The target is an oxidoreductase C-terminal domain-containing protein from Actinomycetes, possibly just one domain of it.

Target sequence: MPYVWSDQFGLKIQVAGRTDLADEVVPLHGDGLDGGPVRGTVVGYFAGGELVAVAAFGAARYLPRYRSLVAAGAGPAAVSAVAGELRSAATR

Starting nanobody, numbered sequentially along the chain: QVQLQESGGGLVQAGGSLRLSCAASGNTSNIAIMGWYRQAPGKEREFVAGIFSGVTWYADSVKGRFTISRDNAKNTVYLQMNSLKPEDTAVYYCAAAKYGSPDTYWGQGTQVTVSS

Backbone model:
């Protein structure tokens, strides 16, 4: 599974998988995809209903869970469940 | 393996605009993150803007004035700089990161000078 990691662009950025394969792009956490604050943003990339990549922007704590979902080719329901679980944990 | 070439720098009056371009060549198929840095005389190189897969972000000092964009088909990233101030005077560097490498690739830089 392809991976990129960088501190050189003003925040910690980690990407698991290839985003150029995607036919659908979904915000999983934060508002960076919609022009809001980028820190805390996680974006999911789907191809044919399978998660093919995840990008985290100053949100490294989420990446292990989503990396596993990319490796498994997880569907939208499984990804949404993990996102909901992680959002609930962050508000406690 | 990746060469980055900036263009579009120059002299402009305060309040003016410039558009920088950075074309990537060589082994470009795995370029993931692209962005811009700048370095003023006697200062450290500082982050300006980044772009990856539809997500953009900016240093606070340029937010609302500068816009980064990218043409993936041309492997080119742009920086639209509006409402320029003398403190924006610097050499502007293009930067890129590739999948599978921890390294950051840098261009040679293009000079931007904003006169008051």
């Amino acid at each position: 599974m392809p991976y990129v990691w960088s501190d050189q662009f003003g925040l910690k950025i980690q990407v698991a998988g290839r985003t150029d394969l995607a036919d659908e792009v979904v915000p999983l956490h934060g508002d960076g995809l919609d022009g809001g604050p980028v820190r805390g943003t996680v974006v999911g990339y789907f191809a044919g209903g399978e998660l093919v990549a995840v990008a985290a922007f100053g949100a490294a704590r989420y990446l292990p869970r989503y990396r596993s979902l990319v490796a498994a080719g997880a569907g939208p329901a499984a990804v949404s469940a993990v996102a909901g679980e992680l959002r609930s944990a962050a508000t406690r | 393996q990746v060469q980055l070439q900036e263009s579009g720098g120059g002299l402009v009056q305060a309040g003016g605009s410039l558009r920088l371009s950075c074309a990537a060549s060589g082994n470009t198929s795995n370029i993931a993150i692209m962005g811009w840095y700048r370095q003023a005389p006697g200062k450290e190189r500082e982050f300006v803007a980044g772009i990856f897969s539809g997500v953009t972000w900016y240093a606070d000092s340029v937010k609302g004035r500068f816009t980064i964009s990218r043409d993936n088909a041309k492997n080119t990233v742009y920086l639209q700089m509006n409402s320029l101030k003398p403190e924006d005077t610097a050499v502007y560097y293009c930067a890129a990161a590739k999948y599978g490498s921890p390294d950051t690739y840098w261009g040679q830089g293009t000079q931007v000078t904003v006169s008051s």

All structures and binding outcomes here were computed, not measured.

The first variant, G35->H + F52->V + T104->I, came out behind the starting design in the prediction. In the nanobody's CDR2, F52 had rested against target V15, T19, A55 and F57, while G35 in CDR1 and T104 in CDR3 only grazed target F9. Valine offers less hydrophobic surface and histidine needs more room, but no reliable pose emerged to test either explanation.

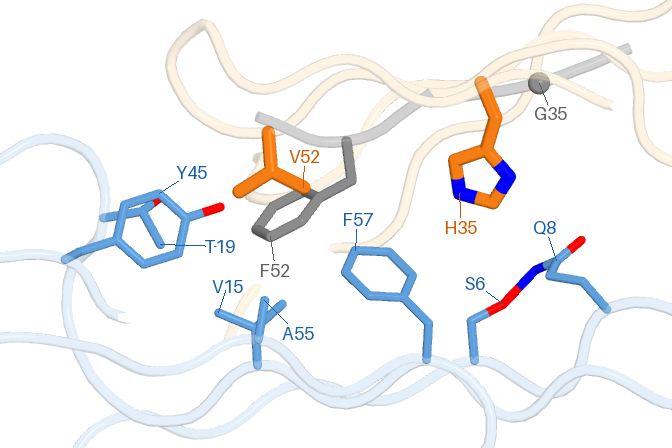
F52->V and G35->H near target S6, Q8, V15 and F57, with old side chains gray, new ones orange and target residues blue. Here and below, any dashes link polar atoms that lie close in one sampled model; the text follows the consensus of the predictions, so the two can differ.

With F52->N + T56->I + K98->D, predicted binding was also weaker. The binding pose was again uncertain. Polar asparagine plausibly suited the largely hydrophobic patch under F52 poorly, whereas T56 in CDR2 and K98 in CDR3 had hardly met the target.

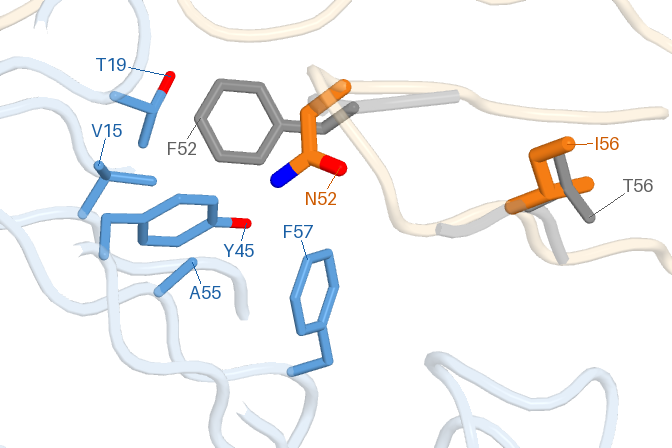
F52->N and T56->I, overlaid on the earlier pose, with target V15, T19, A55 and F57.

Y99->I + T104->A left predicted binding about the same. In CDR3, Y99 had packed against target V4 and V15 and hydrogen-bonded to T19. Isoleucine, lacking a hydroxyl, lay against target Y3 instead, and A104 stayed peripheral. New packing elsewhere may have offset the losses, and the starting sequence remained the working design.

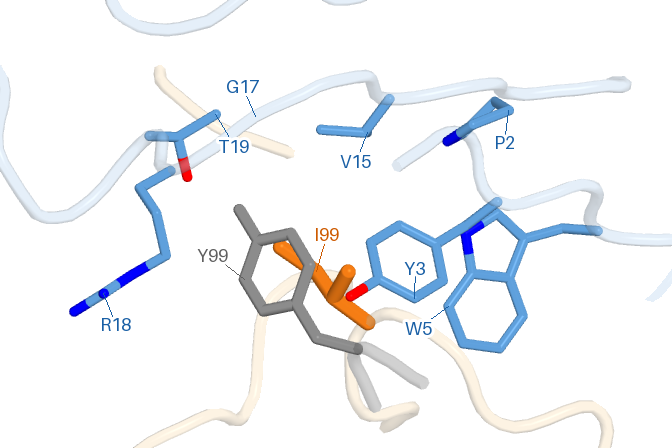
Y99->I beside target Y3, V15 and T19.

The variant I33->E + A95->G fell behind in the prediction. I33 in CDR1 had contacted target F9 and I13; glutamate kept F9 and hydrogen-bonded to target S6, but lost I13. Glycine at CDR3 position 95 gave up most of alanine's contact with F9. Together, the swaps probably thinned the hydrophobic cover around that ring.

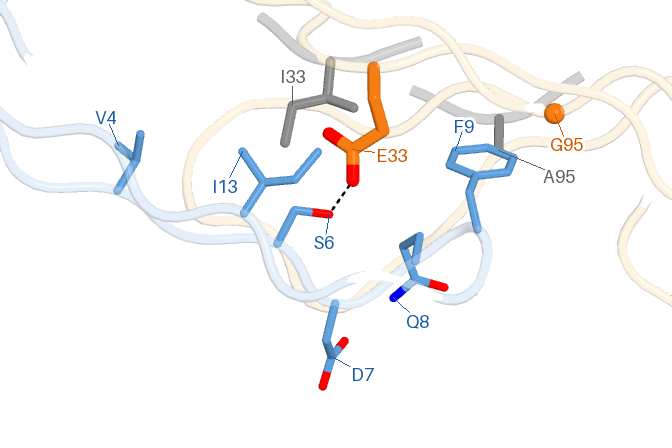
I33->E and A95->G around target S6, F9 and I13.

Predicted binding held roughly level with I33->V + G35->E + K98->P, which was not adopted. The shorter V33 exchanged target F9 and I13 for V4, E35 hydrogen-bonded to target S6, and P98 remained marginal. Framework Y37 lost its hydrogen bond to the target Q8 backbone, so gains and losses may have cancelled.

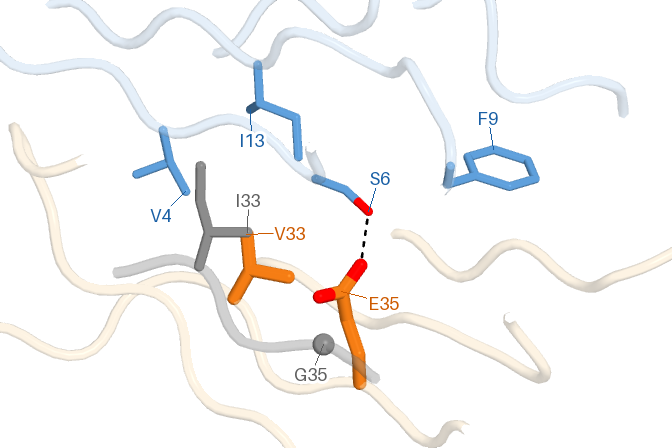
I33->V and G35->E with target V4, S6, F9 and I13.

T56->I + A97->R + K98->L likewise made little difference to the prediction and was set aside. In CDR3, A97 had packed against target F9, whereas arginine hydrogen-bonded to the backbone of target W5. Binder positions 56 and 98 still only brushed the surface.

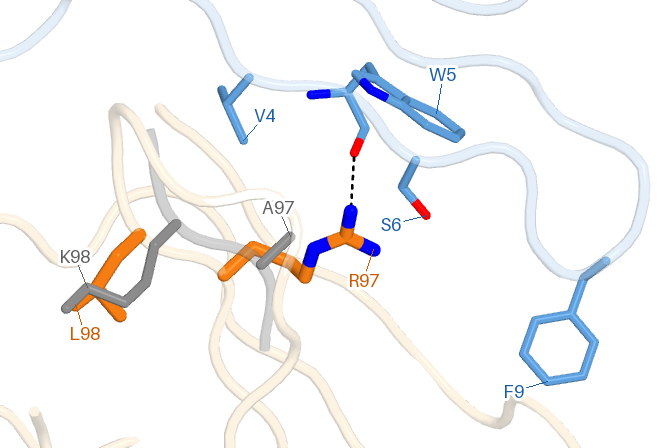
A97->R and K98->L near target V4, W5, S6 and F9.

For I33->L + V55->W + A97->V, predicted binding was weaker. V55 in CDR2 had touched target L33 and F57, and tryptophan added G32, T41 and V43. Binder L33 and V97 both kept hold of target F9. The contacts did not explain the decline, a reminder that touching more residues need not mean fitting better.

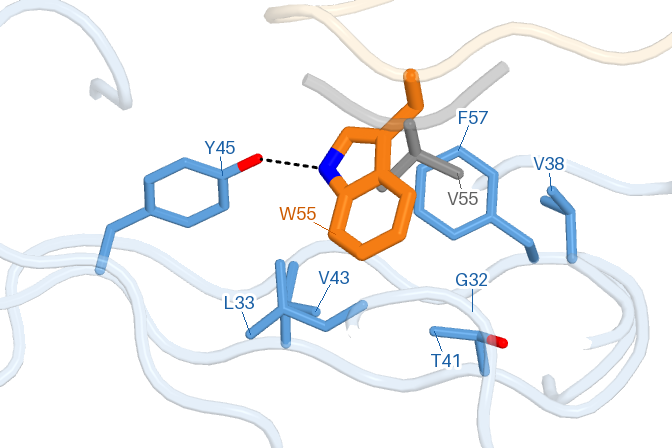
V55->W among target G32, L33, T41, V43 and F57.

S53->G + A97->M + G100->Y came out ahead in the prediction and became the working design. In CDR2, a backbone hydrogen bond from G53 to target Y45 replaced serine's side-chain contacts. Methionine, long and flexible, reached target S6 as well as F9. In CDR3, Y100 packed against target P2, where glycine had made a backbone hydrogen bond to Y3. Added packing may have helped, though no single swap could be credited.

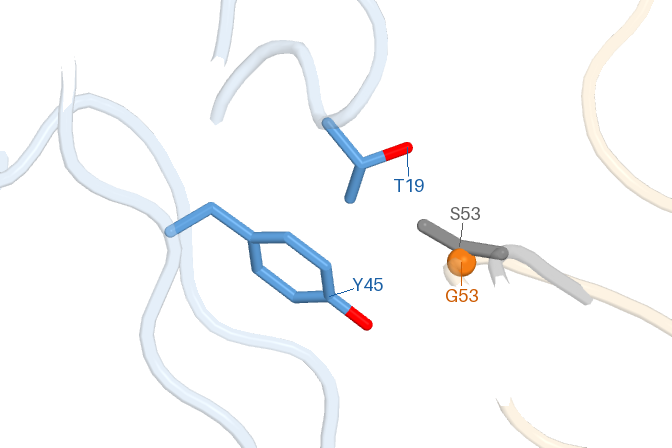
S53->G beside target T19 and Y45.

Against this new working design, I33->Y + Y99->M + Y100->F made predicted binding much weaker. No dependable pose was found. Y99 had by now been packing against target V4 and R18 and hydrogen-bonding to T19, and methionine lacked its hydroxyl. Tyrosine at 33 may also have crowded target F9 and I13, while F100 kept the kind of ring that had met target P2.

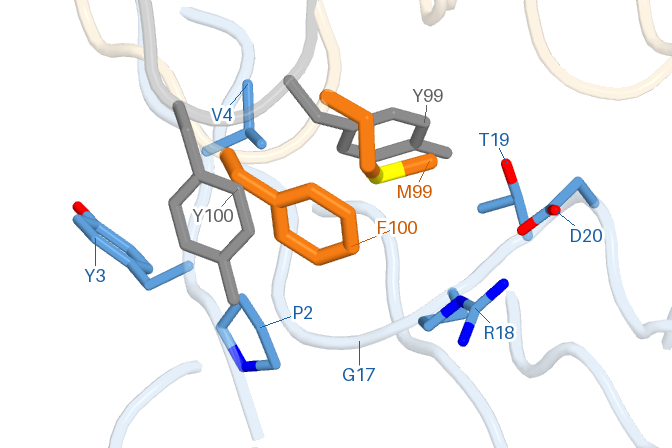
Y99->M and Y100->F near target P2, V4, R18 and T19.

The pair G35->A + K98->E gave stronger predicted binding and was carried forward. A35 made no consistent contact, and E98 merely skimmed target W5. Binder F52 gained target I13, but several other contacts disappeared, so the interface offered no clear explanation. Alanine may have steadied the nanobody's strand, or the charge reversal may have acted at a distance.

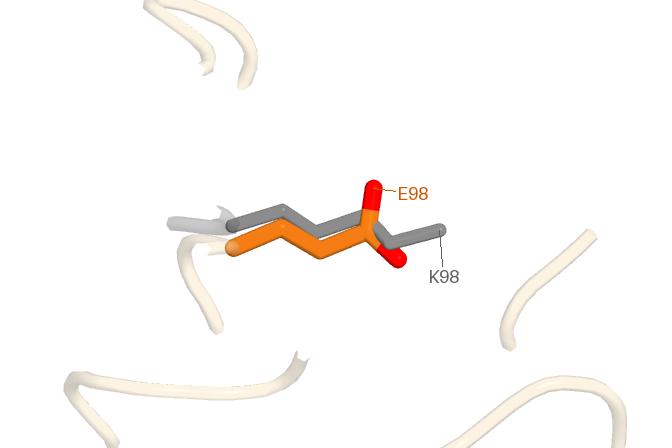
K98->E, with no target residue close enough to be drawn.

N30->D + A32->L + F52->L moved ahead in the prediction and became the next working design. In CDR1, N30's hydrogen bond to target R18 became a salt bridge, and position 32 shifted from target W5 to V15. L52 retained only F57 of phenylalanine's broad patch. Charge pairing plausibly helped, and L32 may have compensated for the smaller residue at 52 by taking over V15.

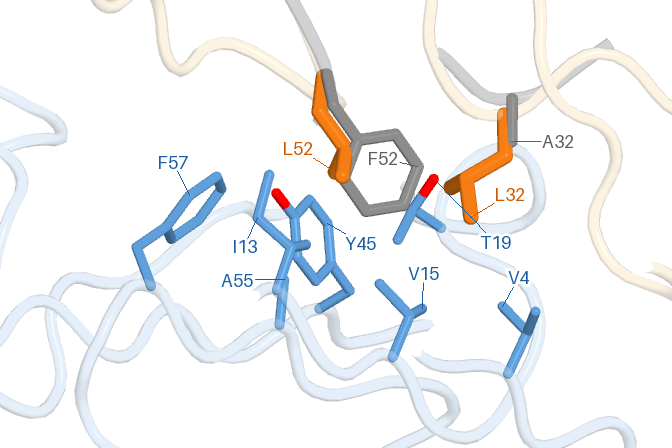
F52->L and A32->L with target I13, V15, T19 and F57.

S29->I + G54->D dropped far behind in the prediction. The model gave no trustworthy pose. The backbone of S29 in CDR1 had hydrogen-bonded to target R18, while G54 in CDR2 lay just within reach of target L33. Either swap might have distorted its loop, since glycine permits unusual backbone angles and branched isoleucine restricts them.

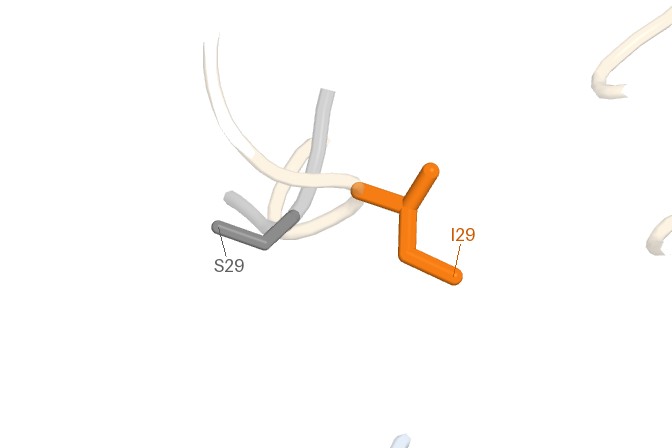
S29->I, overlaid on the earlier pose, with no target residue close enough to be drawn.

Predicted binding was also much weaker for G54->Y + Y99->V + S101->I. Y99 had been packing against target R18 and D20 and hydrogen-bonding to the helical residues T19 and D20; valine only grazed V4 and G17. Neither Y54 nor I101 in CDR3 added a firm contact, and the nanobody's bonds to target R18 and Y45 vanished. Y99 had been replaceable earlier, but may have mattered more once this polar network formed.

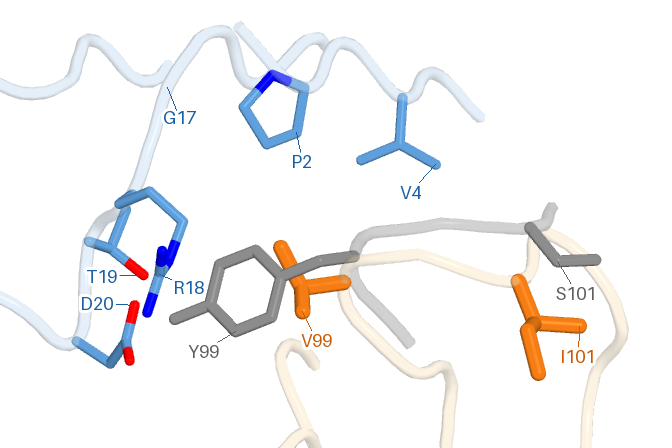
Y99->V and S101->I near target V4, R18, T19 and D20.

G53->S + M97->R came out behind in the prediction. Serine kept the backbone bond to target Y45, packed against it and added a hydrogen bond to T19. Arginine, however, abandoned methionine's contacts with target V4, S6 and F9 for W5, and binder I33 and A35 lost F9 too. Arginine had been tolerated in place of alanine, but methionine probably left more to lose.

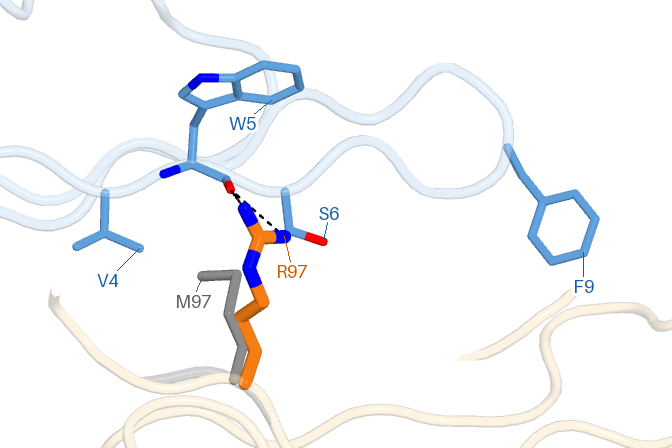
M97->R with target V4, W5, S6 and F9.

With G53->S + M97->S + E98->L, predicted binding was again weaker. S53 repeated its extra contacts, and L98 stayed at the margin. The short S97 reached only target F9, while P102 in the nanobody's CDR3 lost target V4. Reduced packing was a likely cause, although a cost from S53 could not be excluded.

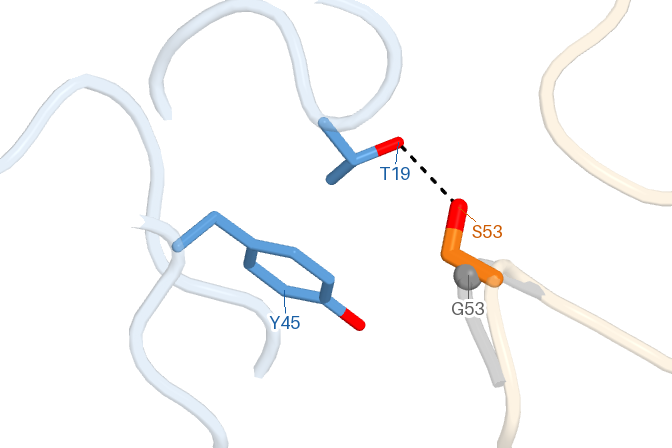
G53->S next to target T19 and Y45.

The variant G53->A + W57->L + Y99->K finished far behind in the prediction. W57 in CDR2 had hydrogen-bonded to the target F9 backbone and packed against F9, L11, I13, V38 and F57. Leucine kept only the last two, moving toward target G32 and L33. A53 packed against target T19 and Y45 without the backbone bond, and K99 lost tyrosine's polar network. The pose shifted and the D30 salt bridge broke, probably because two anchors had gone at once.

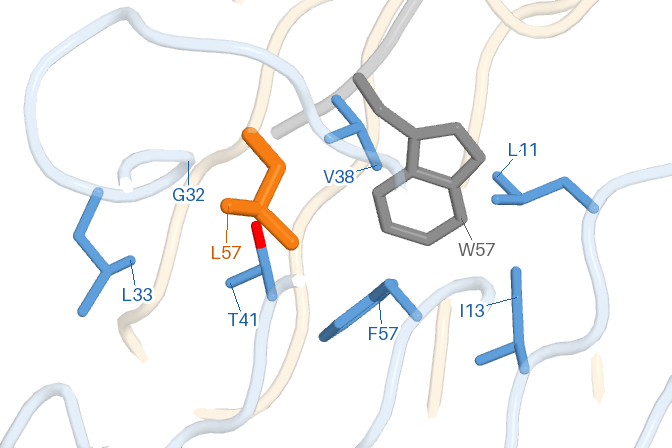
W57->L among target L11, I13, L33, V38 and F57.

The best design overall, far ahead of the start in predicted binding and with a confidently modelled interface, carried N30->D + A32->L + G35->A + F52->L + S53->G + A97->M + K98->E + G100->Y.

Final sequence: QVQLQESGGGLVQAGGSLRLSCAASGNTSDILIMAWYRQAPGKEREFVAGILGGVTWYADSVKGRFTISRDNAKNTVYLQMNSLKPEDTAVYYCAAMEYYSPDTYWGQGTQVTVSS

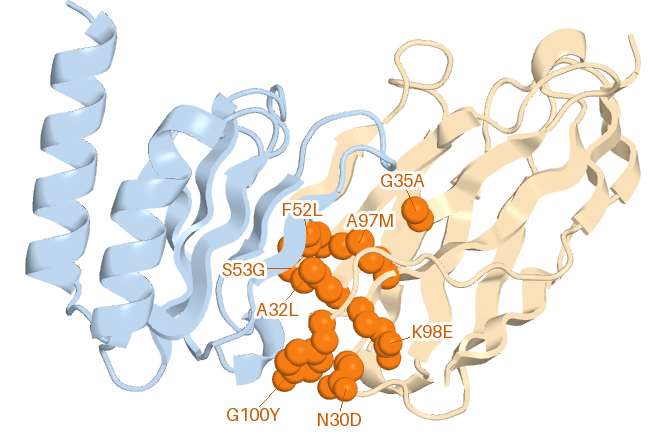
The whole final complex, with the target pale blue, the nanobody pale orange and side chains that differ from the start as orange spheres.

The predictions favored hydrophobic cover around target F9, supplied by nanobody I33, A35, Y37, F47, W57 and M97. Tryptophan at 57 combined broad packing with a backbone hydrogen bond, and methionine at 97 extended the cover to target V4 and S6. Medium-sized aliphatic residues at binder positions 32, 52 and 55 served target V15, L33 and F57.

At the polar edge, the predictions favored an acidic binder residue at 30 facing target R18, and tyrosines at 99 and 100 that could both pack and hydrogen-bond around target P2 and R18 to D20. Glycine was preferred at binder positions 53 and 54. Changes to avoid included bulky rings at 33, 35 or 55, valine or asparagine at 52, and removing W57, M97 or an engaged Y99. Because swaps were always made together, these preferences remain inferences about combinations.